# Fitting a minibinder to a ribonuclease P protein

The starting design is a 65-residue minibinder with three helices. Its third helix lies across the target, the ribonuclease P protein component from Zavarzinella, while the other two add contacts alongside. All structures and binding effects here are computed estimates that no experiment has tested.

Target: MPRFRPYEHLRRAADFQAVYDRRRSAANGILVVYARENGMAYSRVGLSVSKKFGSAVRRNRIRRLLREAYRLSKEELPTGYDFVLVPRPRDDYALGDIRESLGKLVKQAVKKIEKDAQEPKPAEEPT

Starting binder: SQEEELKALEKMVDAIEDEKELKKLVKYLKKKLDYAQANGMDESYINDLTDIYGEAKRKLLKMDE

In silico complex, binder last:
């Protein structure tokens, strides 16, 4: 059974900042995924749940679903990236839908990062 | 209290429309989160700060779009 080890959790403010400042993300109606190269042999995942999502109980439930979705999917996902997962406020969450969105969005965000290495960077990239 | 502080910070993030003022709040939130983590403060408080910081930072990123 895949494990989600403590060292795979993104927790430090500086690491979240680095992911956001990389400005590469992908989104759908369920989830936004931000990504950044981390130079490590493994990926790390951080979570950020808006207060607009609802009560502490609801926010903790979506955190658990996101961690489970990542744990079950991680061996099929790219390594060497820091990801930040931002769920969109919704009433209808299923683990399967979250897993599907996660898989697609991670690959999309990583693809954008890989294209940066092959193409000139946009002059309008935010600072 | 921590709860009152977190609610005030949330309201500030929601209310700020000026990019320079939001940048100052983002820097403050980062320092506050760094302090909380370095001092081993309550995990629930650290999670809430992480979420507020994330909300502020994402709002700032959208102003640059």
């Amino acid at each position: 059974m895949p494990r989600f080890r403590p060292y795979e959790h993104l927790r430090r403010a500086a690491d979240f900042q680095a992911v956001y400042d990389r400005r590469r993300s992908a989104a759908n109606g369920i989830l936004v995924v931000y990504a950044r190269e981390n130079g490590m042999a493994y990926s790390r995942v951080g979570l950020s749940v808006s207060k607009k999502f609802g009560s502490a109980v609801r926010r903790n439930r979506i955190r658990r679903l996101l961690r489970e979705a990542y744990r079950l999917s991680k061996e099929e996902l790219p390594t060497g990236y820091d990801f930040v997962l931002v769920p969109r406020p919704r009433d209808d969450y299923a683990l399967g839908d979250i897993r599907e969105s996660l898989g697609k969005l991670v690959k999309q965000a990583v693809k954008k990062i890989e294209k940066d290495a092959q193409e000139p960077k946009p002059a309008e990239e935010p600072t | 209290s921590q709860e009152e502080e977190l609610k005030a910070l949330e309201k500030m993030v929601d209310a700020i429309e000026d990019e320079k003022e939001l940048k100052k709040l983002v820097k403050y939130l980062k320092k506050k989160l760094d302090y909380a983590q370095a001092n081993g403060m309550d995990e629930s408080y650290i999670n809430d700060l992480t979420d507020i910081y994330g909300e502020a930072k994402r709002k700032l990123l959208k102003m640059d779009e």

The site combines positively charged target residues (R11, K51, R59, R63) with a helix carrying A13, F16 and Y20, and neighboring strands. Each variant is compared with the template, the best design up to that point.

## The target helix and its neighboring loop

Q: Binder K57 packs against target Y20 and forms a salt bridge with D21. Would K57E make a stronger or weaker binder?

A: Much weaker, the prediction says. Glutamate still touches Y20 but puts a negative charge beside D21, probably turning attraction into repulsion.

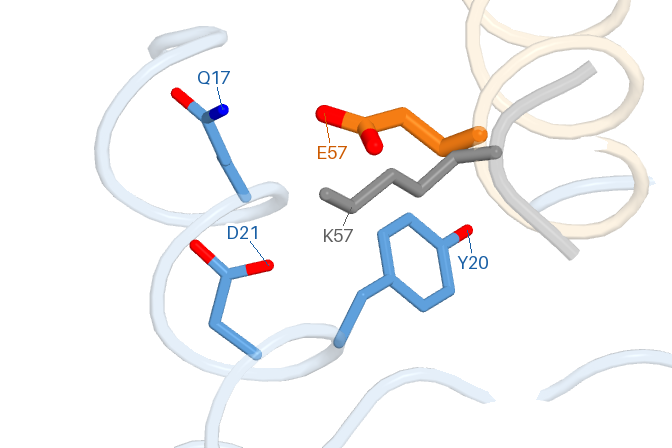
K57E near target Q17, Y20 and D21, with the old side chain gray, the new one orange and target residues blue. The close-ups each come from a single predicted structure, whose polar contacts are dashed; the text counts only contacts that most of the models share.

Q: Binder E43 only grazes target R11. Is E43D an upgrade or a downgrade?

A: Neither; it is a predicted sideways move, so E43 stays. The shorter aspartate has no lasting target contact, but there was apparently little to lose.

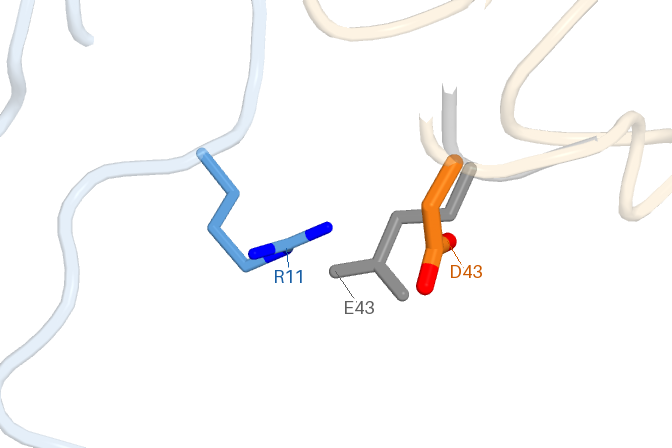
E43D beside target R11.

Q: Binder L33 rests on target A13. What does L33E do to affinity?

A: It sharply reduces predicted affinity. Glutamate keeps that contact and adds a hydrogen bond to the A13 backbone, which may not repay the cost of burying a charge.

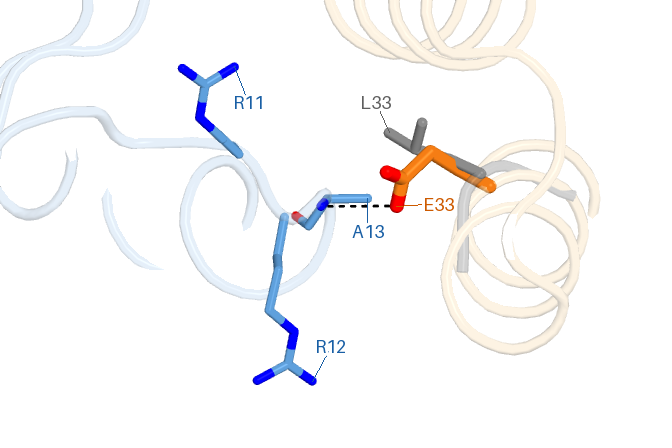
L33E with target R11, R12 and A13.

Q: Binder T50 packs against target F16. Is T50I bad news for binding?

A: No, it is good news in the model, and T50I enters the template. The partner is still F16, but isoleucine replaces a hydroxyl with more hydrocarbon, which likely suits the aromatic ring.

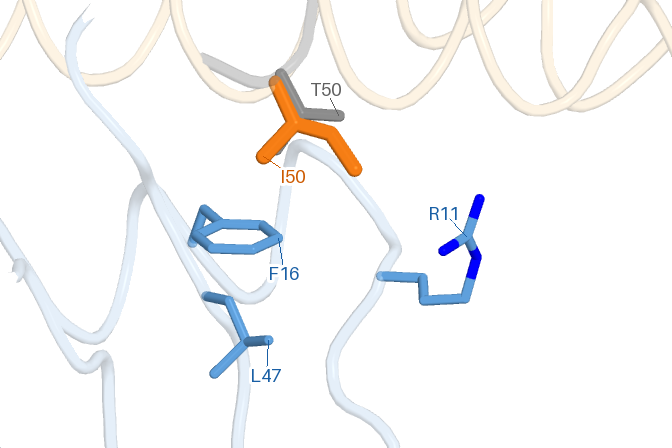
T50I with target R11, F16 and L47.

## Along the binder's third helix

Q: Binder I52 has no steady contact with the target. Does I52L make the association less stable?

A: No, predicted stability is about the same, and I52 stays. Leucine is chemically similar and likewise finds no steady partner.

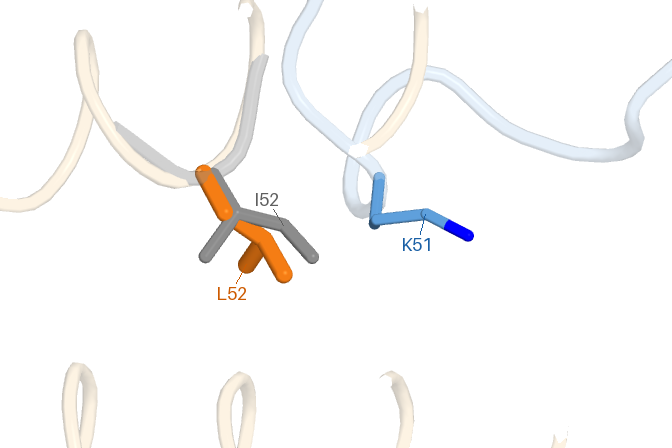
I52L near target K51.

Q: Binder N47 hydrogen-bonds to target R11, and K57 pairs with D21. Binder R58 hydrogen-bonds to target Y20 and S48 while packing on Y20, Y34 and V86. Would N47F, K57E and R58K together bind more strongly or weakly?

A: Far more weakly, by prediction. The model cannot place this variant reliably, so there are no new contacts to interpret. K57E was already costly alone, but the blame cannot be divided.

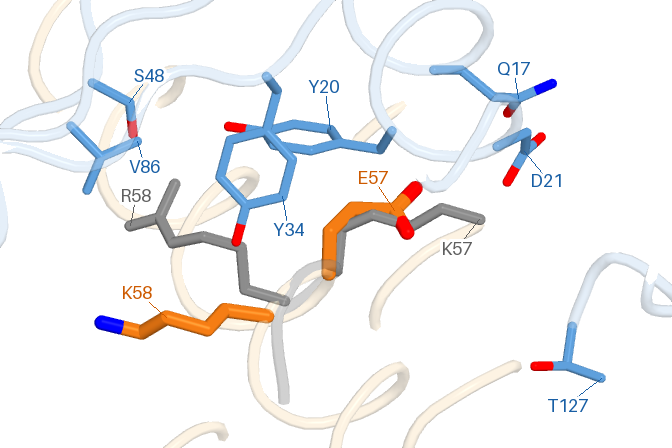
R58K and K57E, laid onto the earlier design's pose, near target Y20, D21, Y34 and S48.

Q: Binder N47 bonds to target R11, E55 brushes S50 and K52, and D64 forms a salt bridge with R23. Is combining N47D, E55D and D64Q an upgrade or a downgrade?

A: A predicted upgrade, and all three join the template. D47 forms a salt bridge with R11, D55 packs against and hydrogen-bonds to S50, and Q64 hydrogen-bonds to R23. Binder Y53 also picks up target F16. The new charge pair and closer fit may help, though no substitution can be credited separately.

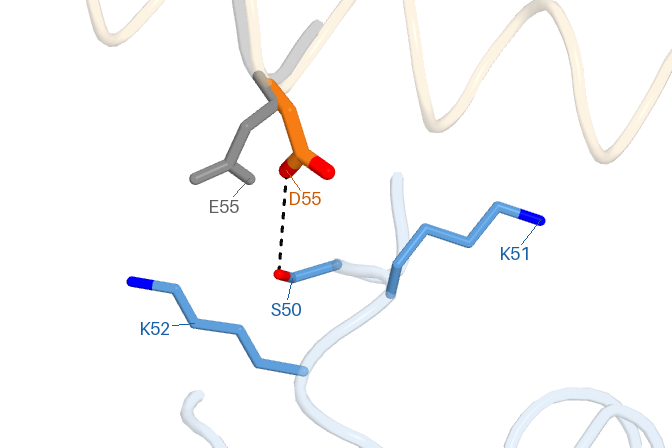
E55D with target S50, K51 and K52.

## Around target F16

Q: Binder I50 now packs against target R11 and F16. What does I50Y do to affinity?

A: Computed affinity falls steeply. Tyrosine touches R12, A13 and F16 and hydrogen-bonds to the R11 and A13 backbone. However, binder D47 loses its salt bridge and Y53 loses F16, suggesting that the bulky ring disturbs its neighbors.

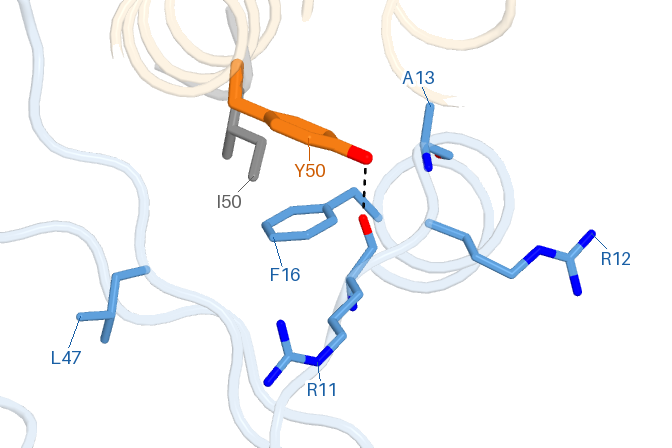
I50Y with target R11, R12, A13 and F16.

Q: At that same position against target R11 and F16, is I50E bad news?

A: Yes, very bad news for predicted binding. Glutamate leaves F16 and only skims R11 and S48. Binder D51 gains contacts with target K51 and R59, but D47 and Y53 suffer the same losses as before. This spot seems to favor a medium-sized nonpolar side chain.

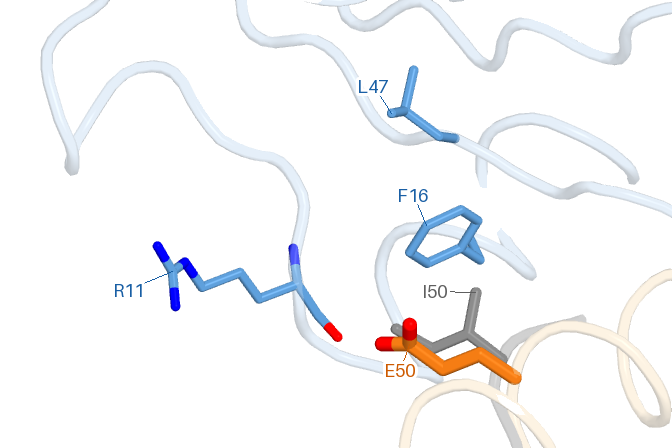
I50E with target R11, F16 and L47.

Q: Binder Y53 lies against target F16 and Y20. Does Y53L make the association less stable?

A: Yes, it is predicted to be less stable. Leucine touches only A13, probably lacking the reach and flat face needed to meet those aromatic rings.

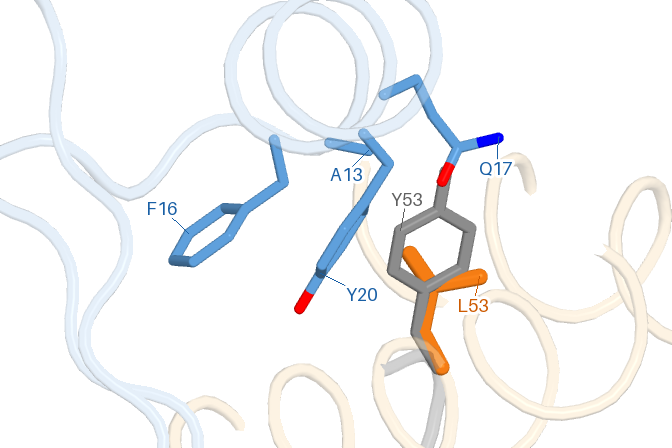
Y53L with target A13, F16, Q17 and Y20.

## Target Y20 and the surrounding contacts

Q: Binder D34 and E43 lightly touch target A13 and R11, respectively, while R58 bonds to Y20 and S48. Would D34N, E43R and R58Q make a stronger or weaker binder?

A: Weaker, in the model. N34 still grazes A13, and R43 has no steady partner. Q58 keeps the original packing and the Y20 hydrogen bond but loses S48, one plausible cause among the three changes.

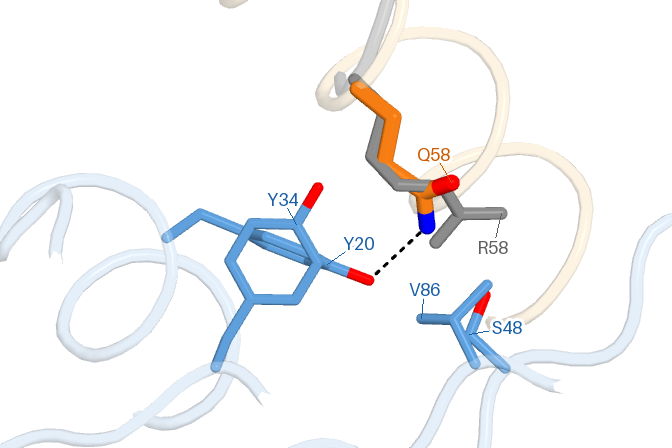
R58Q with target Y20, Y34, S48 and V86.

Q: Binder E10 forms a salt bridge with target K51, L33 touches A13, and Y53 touches F16 and Y20. Is E10K with L33F and Y53D an upgrade or a downgrade?

A: A large predicted downgrade. F33 spreads over target R11, R12, A13 and F16, but D53 loses its contacts, and binder K10, D47 and D48 all give up salt bridges. Those losses probably outweigh the added packing.

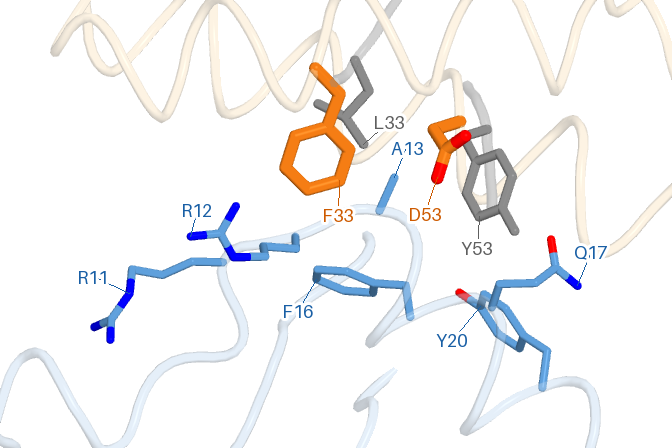
L33F and Y53D with target R11, A13, F16 and Y20.

Q: Binder E10 pairs with target K51, I50 packs on R11 and F16, and K57 pairs with D21. What do E10R, I50L and K57P do to affinity?

A: They greatly reduce predicted affinity, and no trustworthy binding pose emerges. Proline may disrupt the third helix and arginine may repel K51, so this says little about leucine.

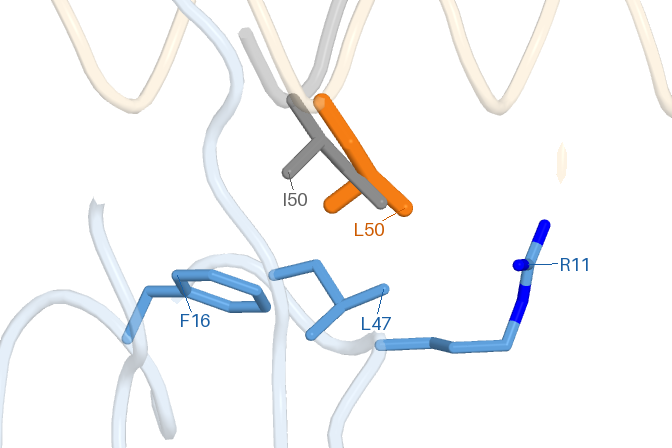
I50L with target R11, F16 and L47.

Q: Binder E10, L33 and K57 meet target K51, A13 and D21, respectively. Are E10N, L33K and K57Q bad news?

A: Yes, predicted binding is much worse. N10 and Q57 keep their packing but lose their salt bridges, while K33 trades A13 for a hydrogen bond to the R11 backbone. Binder D48 also loses its bridge to target K51. The missing charge pairs likely contribute.

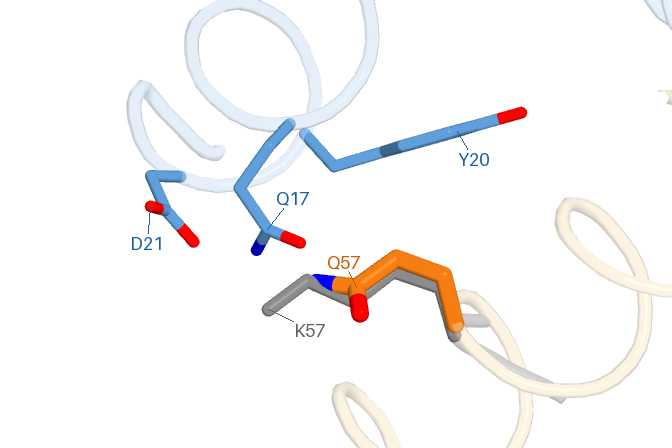
K57Q with target Q17, Y20 and D21.

Q: Binder R58 hydrogen-bonds to target Y20 and S48 and packs on Y20, Y34 and V86. Does R58K alone make the association less stable?

A: Yes, much less stable in the model. Lysine preserves the charge, packing and S48 bond, but drops the hydrogen bond to Y20. Arginine's broad tip apparently serves both partners, whereas lysine and glutamine each manage one.

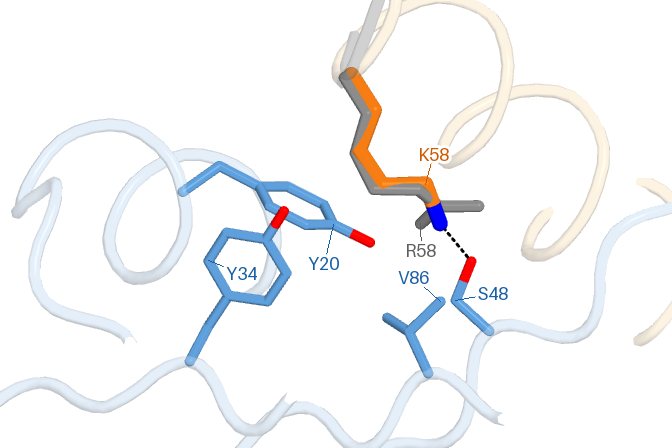
R58K with target Y20, Y34, S48 and V86.

## Both ends of the target helix

Q: Binder K30 packs on target A13, A14 and Q17, D55 bonds to S50, and L61 touches Y20. Would K30L, D55H and L61V give a stronger or weaker binder?

A: A far weaker one is predicted. L30 retains only A13, H55 has no steady contact, and V61 shifts to target R23. Binder E10 loses its salt bridge too, so the damage may be spread across several sites.

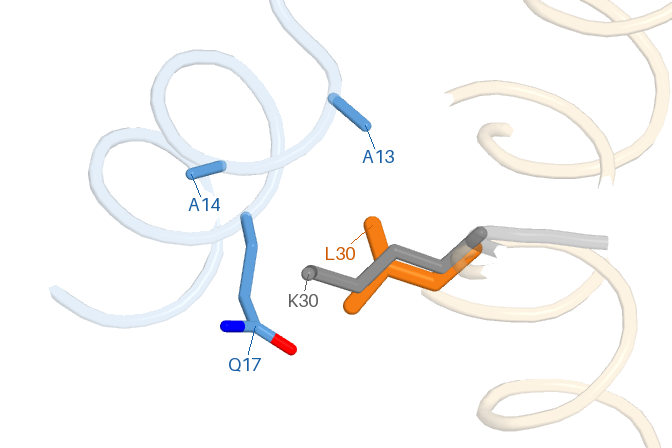
K30L with target A13, A14 and Q17.

Q: Binder K30 lies over target A13, A14 and Q17. Is K30F an upgrade or a downgrade?

A: A predicted upgrade, and it becomes the template. Phenylalanine keeps all three partners, and binder Q37 gains a hydrogen bond to the A13 backbone, although Y53 loses F16. A flat, uncharged ring plausibly covers the small alanines better than lysine does.

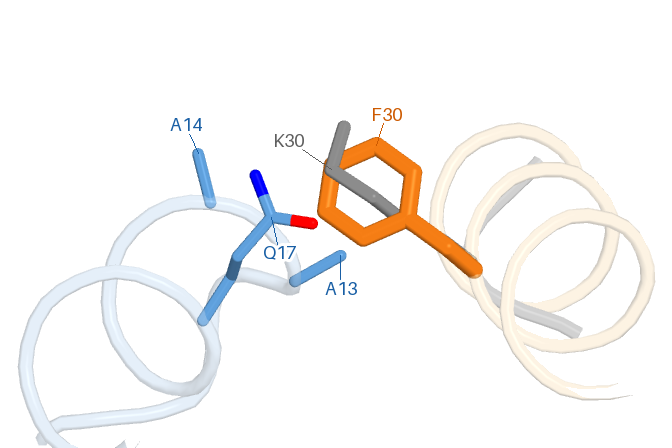
K30F with target A13, A14 and Q17.

Q: Binder Y53 and L61 both pack against target Y20, and D55 touches S50. What do Y53Q, D55S and L61Y do to affinity?

A: They lower predicted affinity considerably. Q53 merely brushes A13, F16 and Q17, and S55 loses its contact. Y61 moves to target R23 and Y34, hydrogen-bonding to the R23 backbone. Uncovering Y20 may cost more than these contacts return.

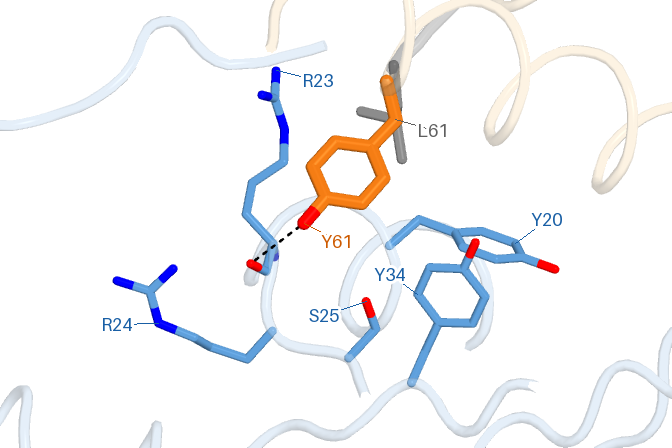
L61Y with target Y20, R23 and Y34.

## The whole interface

The best design carries K30F, N47D, T50I, E55D and D64Q. It is predicted to bind far better than the start, with a confidently modeled interface.

Final binder: SQEEELKALEKMVDAIEDEKELKKLVKYLFKKLDYAQANGMDESYIDDLIDIYGDAKRKLLKMQE

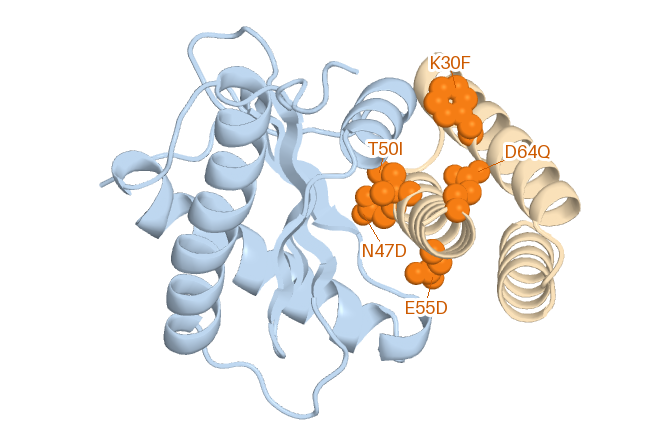
The final complex, with the target pale blue, the binder pale orange and side chains that differ from the start as orange spheres.

The predictions favor nonpolar cover along the target helix: binder F30 and L33 over A13, a medium-sized I50 against F16, and aromatic Y53 against Y20. They also favor arginine at binder position 58, bonding to target Y20 and S48, and a positive K57 opposite D21.

Around this core, acidic binder residues E10, D47, D48 and D51 pair with target K51, R11, R59 and R63, though none was changed in isolation. Binder positions 43 and 52 tolerate the conservative substitutions tried.

The modeled results argue against acids at binder positions 33, 50 and 57, a bulky tyrosine at 50, and smaller replacements for Y53 or R58. On this target, an extra hydrogen bond is not expected to rescue a side chain of unsuitable size or charge.